The binder covers a surface of the enamine deaminase RidA from Alphaproteobacteria where a helix near the start of the chain lies beside several loops. The helix presents small and hydrophobic side chains among charged ones, while the loops offer backbone groups and polar side chains for hydrogen bonding.

Target sequence: MTKRAIVPPEFRAAAEQLKMSPAIVSGDHVFLTGVTGSDAQGHMPGDPETQIRNAFEKIGLVLRAGGLTFRSVVEMTTYHVGLRDHFDLFDAIRLECFSEPYPAWTAVEVAGLRREGAIVEIRVIASNDPGG

The starting design is a 73-residue minibinder that meets this surface with a strand, two helices and adjoining loops.

Starting sequence: GNVRRHVFRIDSEDRDRVEEFYESKADYFNEENADSDRRVVASFDDDGDDTVATIYFYGGNFDRLDFYYSLFR

Predicted complex (target, then binder):
Amino acid sequence: MTKRAIVPPEFRAAAEQLKMSPAIVSGDHVFLTGVTGSDAQGHMPGDPETQIRNAFEKIGLVLRAGGLTFRSVVEMTTYHVGLRDHFDLFDAIRLECFSEPYPAWTAVEVAGLRREGAIVEIRVIASNDPGG
Amino acid sequence: GNVRRHVFRIDSEDRDRVEEFYESKADYFNEENADSDRRVVASFDDDGDDTVATIYFYGGNFDRLDFYYSLFR
């Protein structure tokens, strides 16, 4: 079994320079790298809602580049700074993205994320089934 | 001068979207760093069905990896 990268053209230079993949297809699953809520200019918004929505938008962009959708997602791990301050907001936004059957989900609080100002990082694993 | 660059290729059908993405990022960086000698410039040139993109990094003490990291994460 070989692995294959999914690299949206927007992220190609970053993937090459950082030596990491936006997603890897391995067998029946697709493993996405975790993303934070920075915007297209690389700025980290101060507003938590904007960060959460930006993170899901980047996940959607990577999924679409692989012919997948949020319905393909089978597992999500989320890392939060100030989890209890933002959890209800995060929960509401994730329900806009997912439908039944919902992905398996683990949410944890962390002392910090590598990106300064980030309040959330989201990592997903998807089924490699373009039909959903 | 003190310049570094990264060259990569994309399908020309994606050029407008990717060019706008990198020009917006470069403009933001250059505004935030206007008081320094650091500049980022993005250049795109068609080569048949491909487009060749070059990102130029001008100035000293430039951490190019943080520039790319902010786009990815």

All structures and binding effects described here come from computed models of the interface, not from measurement. Each trial mutates the running best, initially the starting design, and is compared with it.

Trial 1 combines K25N and Y68L, and underperforms in silico. In the starting binder, Lys25 on the first helix hydrogen bonds to the backbone of target Gln41, and Tyr68 on the second helix lies across target Ala13, Ala14 and Gln17. Neither replacement can be placed reliably. The shorter side chains may fail to reach these partners, but their effects cannot be separated.

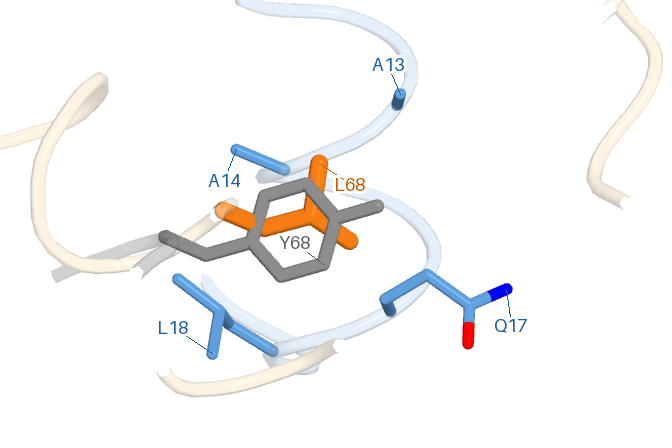
Y68L, with the old side chain in gray, the new one in orange, and target Ala13, Ala14, Gln17 and Leu18 in blue. These views use one predicted model apiece and draw its polar contacts as dashes; only those that persist from model to model count as bonds in the text.

With F72E in trial 2, predicted affinity decreases. Binder Phe72, at the end of the second helix, occupies a largely hydrophobic site that includes target Phe11, Ala14, Leu18, Met20 and Pro22. The glutamate's placement is uncertain, but burying a carboxylate among these residues would probably be costly.

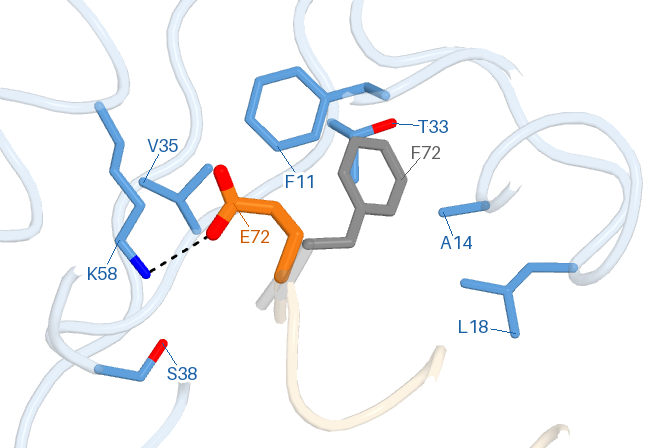
F72E among target Phe11, Ala14, Leu18 and Thr33.

Trial 3 makes Y68F and leaves predicted affinity about the same. Phenylalanine keeps the contacts with target Ala13, Ala14 and Gln17, suggesting that the ring does the work here and the hydroxyl adds little. The starting design remains the running best.

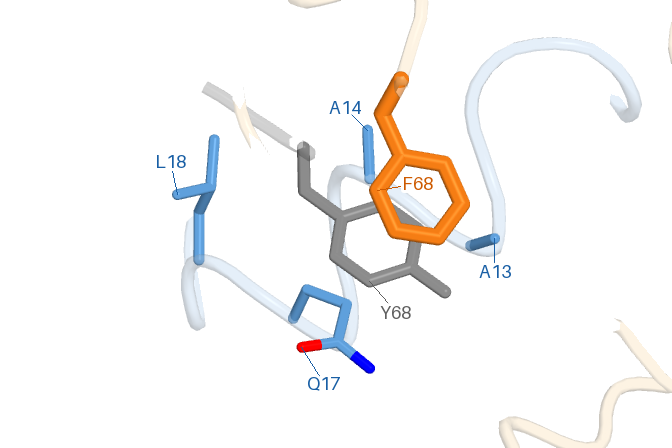
Y68F beside target Ala13, Ala14, Gln17 and Leu18.

In trial 4, D14V and S70K together increase predicted affinity. Binder position 14, in a loop, touches target Pro9 as either aspartate or valine. On the second helix, Ser70 contacts target Gly42 and hydrogen bonds through its backbone to target Ser38, whereas Lys70 lies against target Arg115. Since lysine and arginine are both positive, that contact presumably involves their hydrocarbon portions. Either mutation could account for the gain, and both are carried forward.

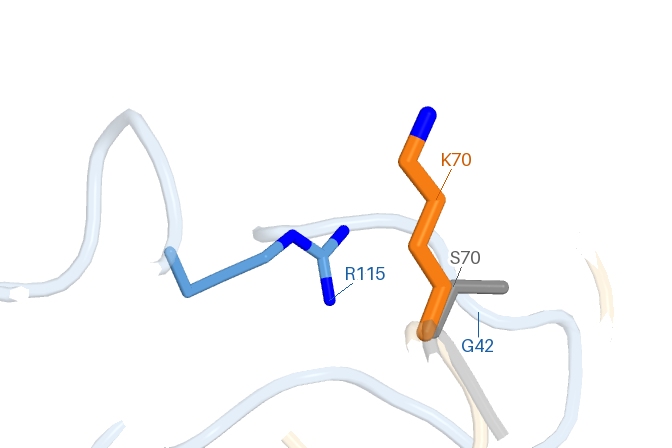
S70K with target Gly42 and Arg115.

Trial 5 introduces F72M and R73N, and the pair outperforms the running best in silico. Binder Met72 stays in the hydrophobic site, touching target Ala15 in place of Leu18. At the binder's C terminus, Asn73 gives up the arginine's salt bridge to target Glu121 and its backbone hydrogen bond to target Arg115. It retains hydrogen bonds to target Gly34 and Thr36, and its backbone gains others to target Ser38 and Lys58. A flexible methionine followed by a smaller residue may let the terminus settle more comfortably against the loops. Both mutations are kept.

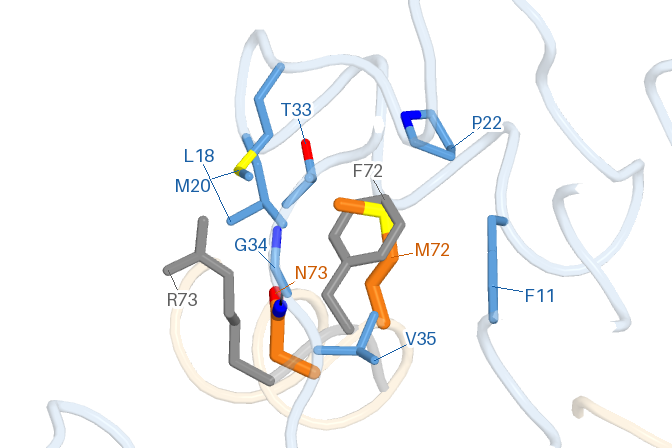
F72M and R73N with target Phe11, Leu18, Met20, Pro22 and Gly34.

Trial 6 makes K25V alone, and predicted affinity increases. At this stage binder Lys25 hydrogen bonds to the backbone of target Asp39 and Ala40, while valine only grazes target Ala40 and Gln41. Elsewhere, the backbone of binder Lys70 gains hydrogen bonds to target Ser38 and Arg115, and binder Asn73 pairs backbone to backbone with target Thr36. The benefit may therefore be indirect, with a compact side chain allowing the binder's C-terminal end to seat better. Val25 joins the running best.

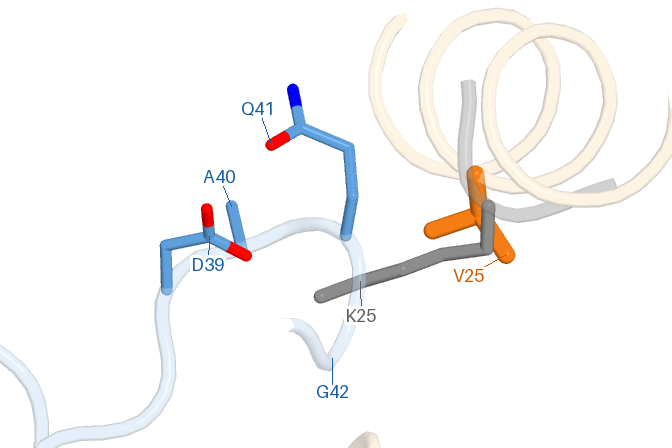
K25V beside target Asp39, Ala40, Gln41 and Gly42.

E20R and N73Q, paired in trial 7, are expected to make little difference. Binder position 20, on the first helix, has no persistent contact with the target in either form. Gln73 loses the side-chain hydrogen bond to the backbone of target Gly34, but its own backbone still bonds to target Thr36 and Lys58, which may be sufficient. Neither mutation is adopted.

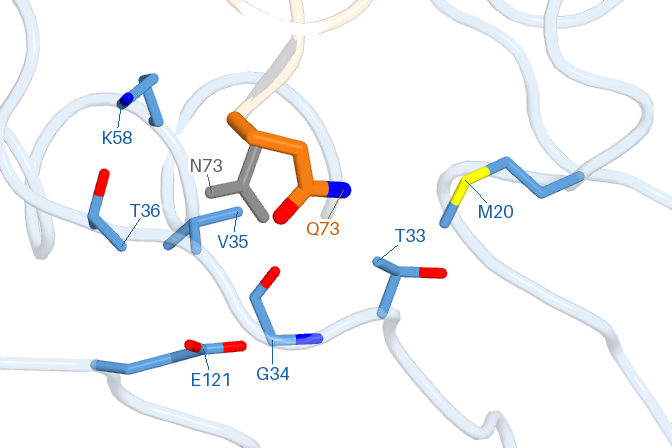
N73Q with target Gly34, Thr36, Lys58 and Glu121.

Trial 8 combines F21S with N73Q, and predicted affinity decreases sharply. Binder Phe21, on the first helix, spans target Glu10 and Ala40, whereas serine retains only a glancing contact with the latter. Binder Tyr28 also loses contact with target Gln41. Because Gln73 still hydrogen bonds to target Gly34, Thr36 and Lys58, the missing ring is the likelier cause.

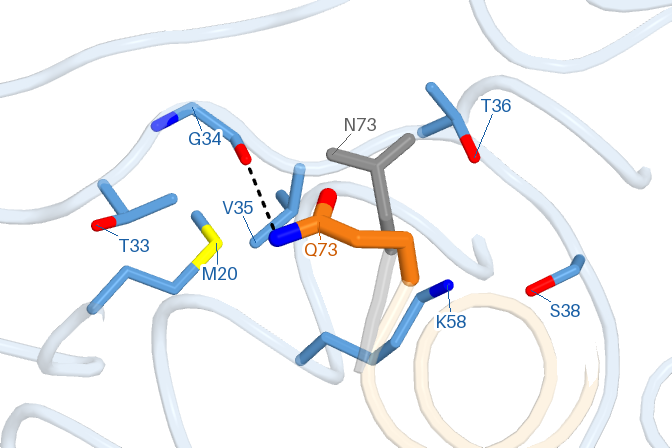
N73Q with target Gly34, Thr36, Ser38 and Lys58.

In trial 9, the reversion V14D and the mutation R64P leave the design level with the running best in silico. Aspartate touches target Pro9 as valine does, and binder position 64, on the second helix, makes no lasting target contact as arginine or proline. This hints that S70K mattered more than D14V in trial 4, although the added proline prevents a clean comparison. The binder keeps Val14 and Arg64.

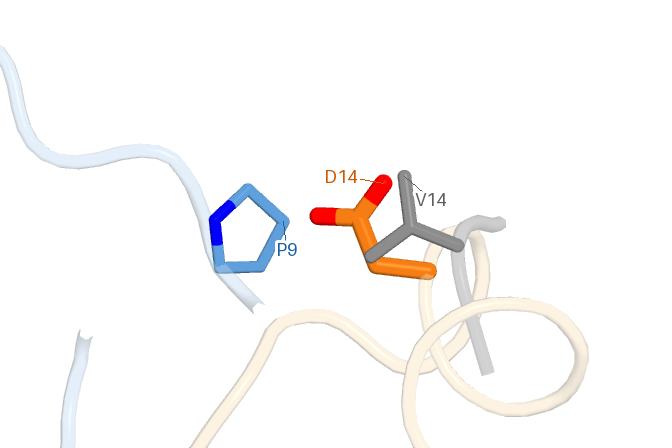
V14D next to target Pro9.

Trial 10 tests N73Q by itself, with essentially no change in predicted affinity. The hydrogen bond to target Gly34 disappears, while those from the binder's backbone to target Thr36 and Lys58 persist. The Gly34 bond thus appears dispensable, though Asn73 stays in the running best.

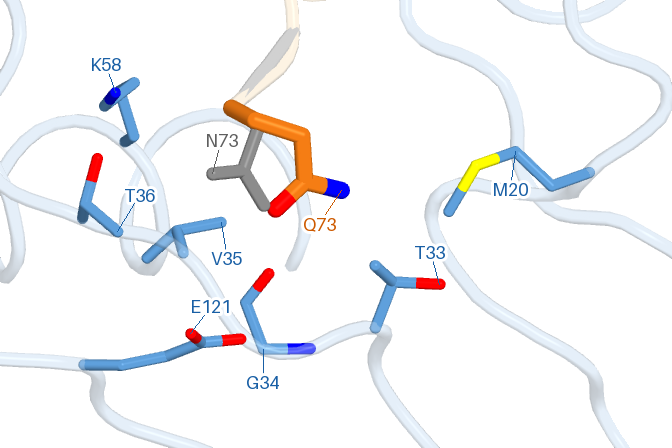
N73Q among target Met20, Thr33, Gly34, Thr36 and Lys58.

R17Y, in trial 11, is expected neither to help nor to hurt. Binder Arg17, on the first helix, forms a salt bridge with target Glu10 and touches target Pro9. Tyrosine instead rests against that glutamate and hydrogen bonds to it, which may compensate for the lost charge pair. The arginine is retained.

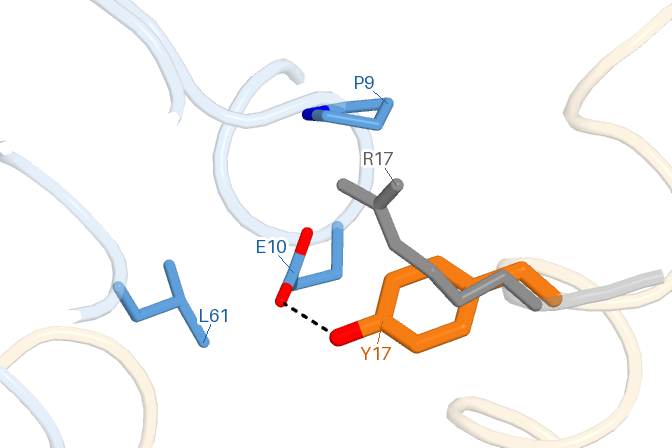
R17Y with target Pro9, Glu10 and Leu61.

Trial 12 pairs K70Y with N73L and underperforms by a wide margin in silico. Binder Tyr70 contacts target Gly42 and Arg115 but loses the lysine's backbone hydrogen bond to Arg115. Binder Leu73 meets target Met20 and Thr33 and stays bonded to Thr36, while the bonds to target Gly34 and Lys58 vanish. The added nonpolar contact apparently does not repay the disrupted hydrogen bonding, though the share of each mutation is unknown.

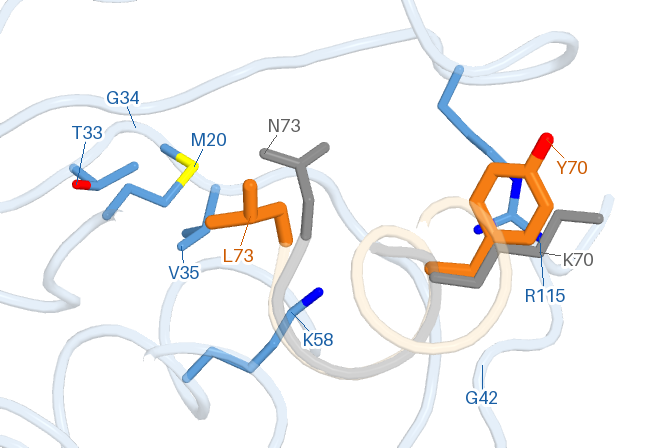
K70Y and N73L with target Met20, Thr33, Gly34, Gly42, Lys58 and Arg115.

When trial 13 makes F21S alone, predicted affinity decreases steeply. Serine again loses the contact with target Glu10 and scarcely reaches target Ala40, and binder His6 and Val18 lose contacts along the target helix. This mutation is enough to account for the outcome of trial 8. The ring plausibly braces the binder between the target's helix and the loop bearing Ala40.

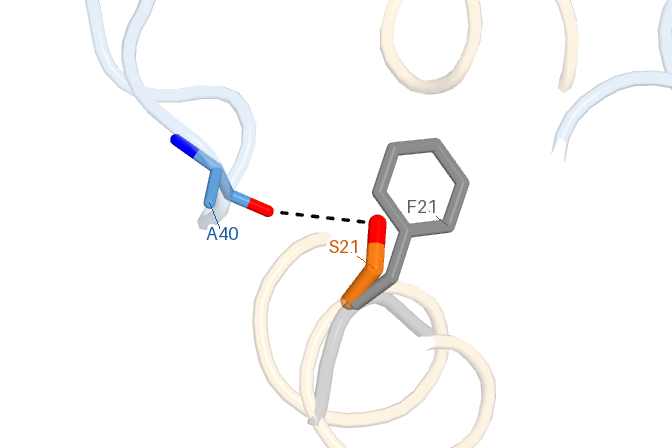
F21S near target Ala40, with the old binder superimposed on the new pose.

Y22R and K70H, made together in trial 14, are expected to hurt considerably. In the running best, binder Tyr22 hydrogen bonds to the backbone of target Glu10, and binder Lys70 engages target Ser38 and Arg115. The model gives no dependable position for either new residue, so the contacts cannot show which change is responsible.

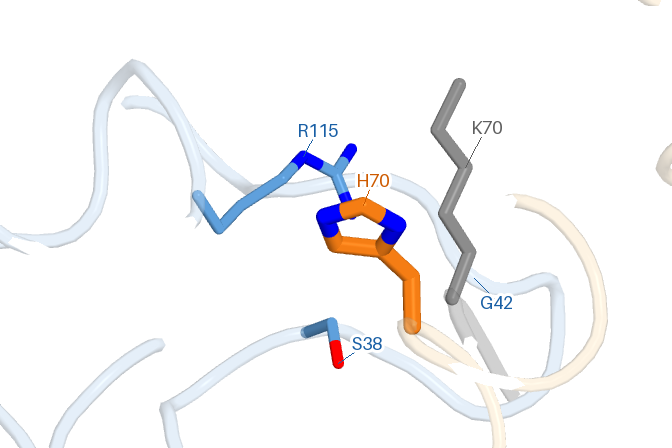
K70H with target Ser38, Gly42 and Arg115.

Trial 15 combines L65I with K70H and greatly underperforms in silico. On the binder's second helix, Ile65 keeps the leucine's contact with target Gln17 and adds target Leu18. His70 still touches target Arg115, but its backbone no longer bonds to that residue or to target Ser38. Binder Tyr69 also parts from target Leu18. All three designs that replace Lys70 with a ring fare badly, which suggests a poor fit there, although each carries a second mutation.

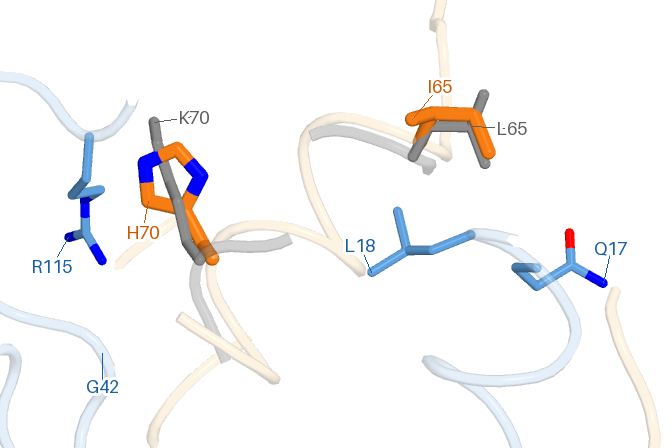
L65I and K70H with target Gln17, Leu18, Gly42 and Arg115.

With R9Y and V25L in trial 16, predicted affinity decreases. Position 9, on the binder's strand, hydrogen bonds to target Arg12 through its backbone with either side chain. Binder Leu25 makes fuller contact with target Gln41 than valine does. The extra bulk might undo the seating proposed for trial 6, but no lost contact explains the decline, and R9Y may contribute.

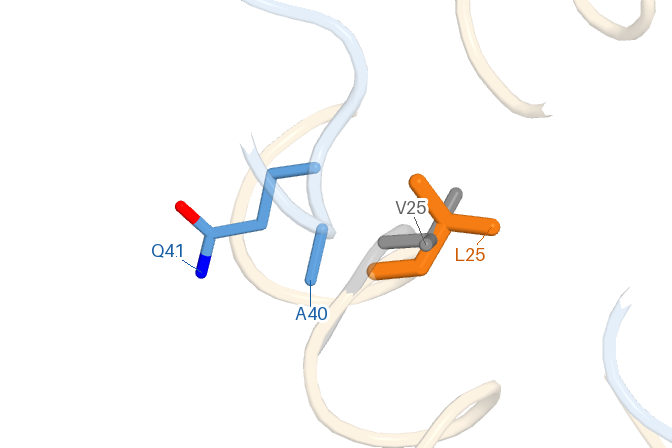
V25L beside target Ala40 and Gln41.

Trial 17 applies Y68F to the current running best, and the result is neutral in silico. Both rings cover target Ala13, Ala14, Gln17 and Leu18, so the hydroxyl again seems unnecessary. The binder keeps Tyr68.

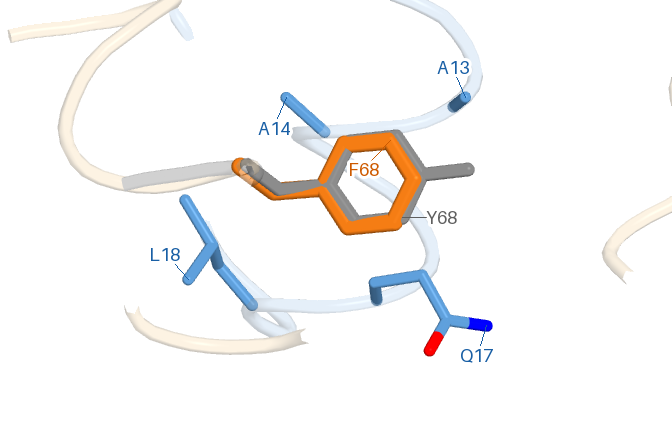
Y68F against target Ala13, Ala14, Gln17 and Leu18.

The best design overall is the one reached in trial 6, carrying D14V, K25V, S70K, F72M and R73N. It far outperforms the starting design in silico, and its interface is predicted with confidence.

Final sequence: GNVRRHVFRIDSEVRDRVEEFYESVADYFNEENADSDRRVVASFDDDGDDTVATIYFYGGNFDRLDFYYKLMN

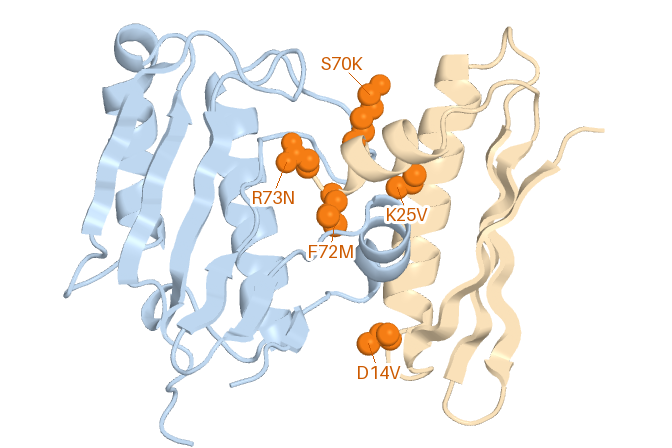
The final complex, with the target in pale blue, the binder in pale orange and the side chains that differ from the start as orange spheres.

Against this target, the predictions favor a binder that covers the helix with nonpolar side chains and hydrogen bonds its C-terminal backbone to the neighbouring loops. The clearest requirement is at binder position 21, where phenylalanine bridges target Glu10 and Ala40. Position 68 accepts either tyrosine or phenylalanine over target Ala13 and Ala14, and position 72 suits a hydrophobic residue such as methionine beside target Phe11 and Met20. At position 73, asparagine and glutamine both preserve the backbone bonds to target Thr36 and Lys58. A compact valine is favored over lysine at position 25, and lysine is favored at position 70, though on the evidence of paired mutations only. Target Glu10 is served about equally by arginine or tyrosine at binder position 17, while binder positions 14, 20 and 64 appear tolerant of the changes tried.

The predictions disfavor shrinking binder Phe21 to serine and placing a negative charge at position 72. With less certainty, because these changes come in pairs, they also argue against a ring at position 70, leucine at positions 25, 68 or 73, and arginine in place of Tyr22.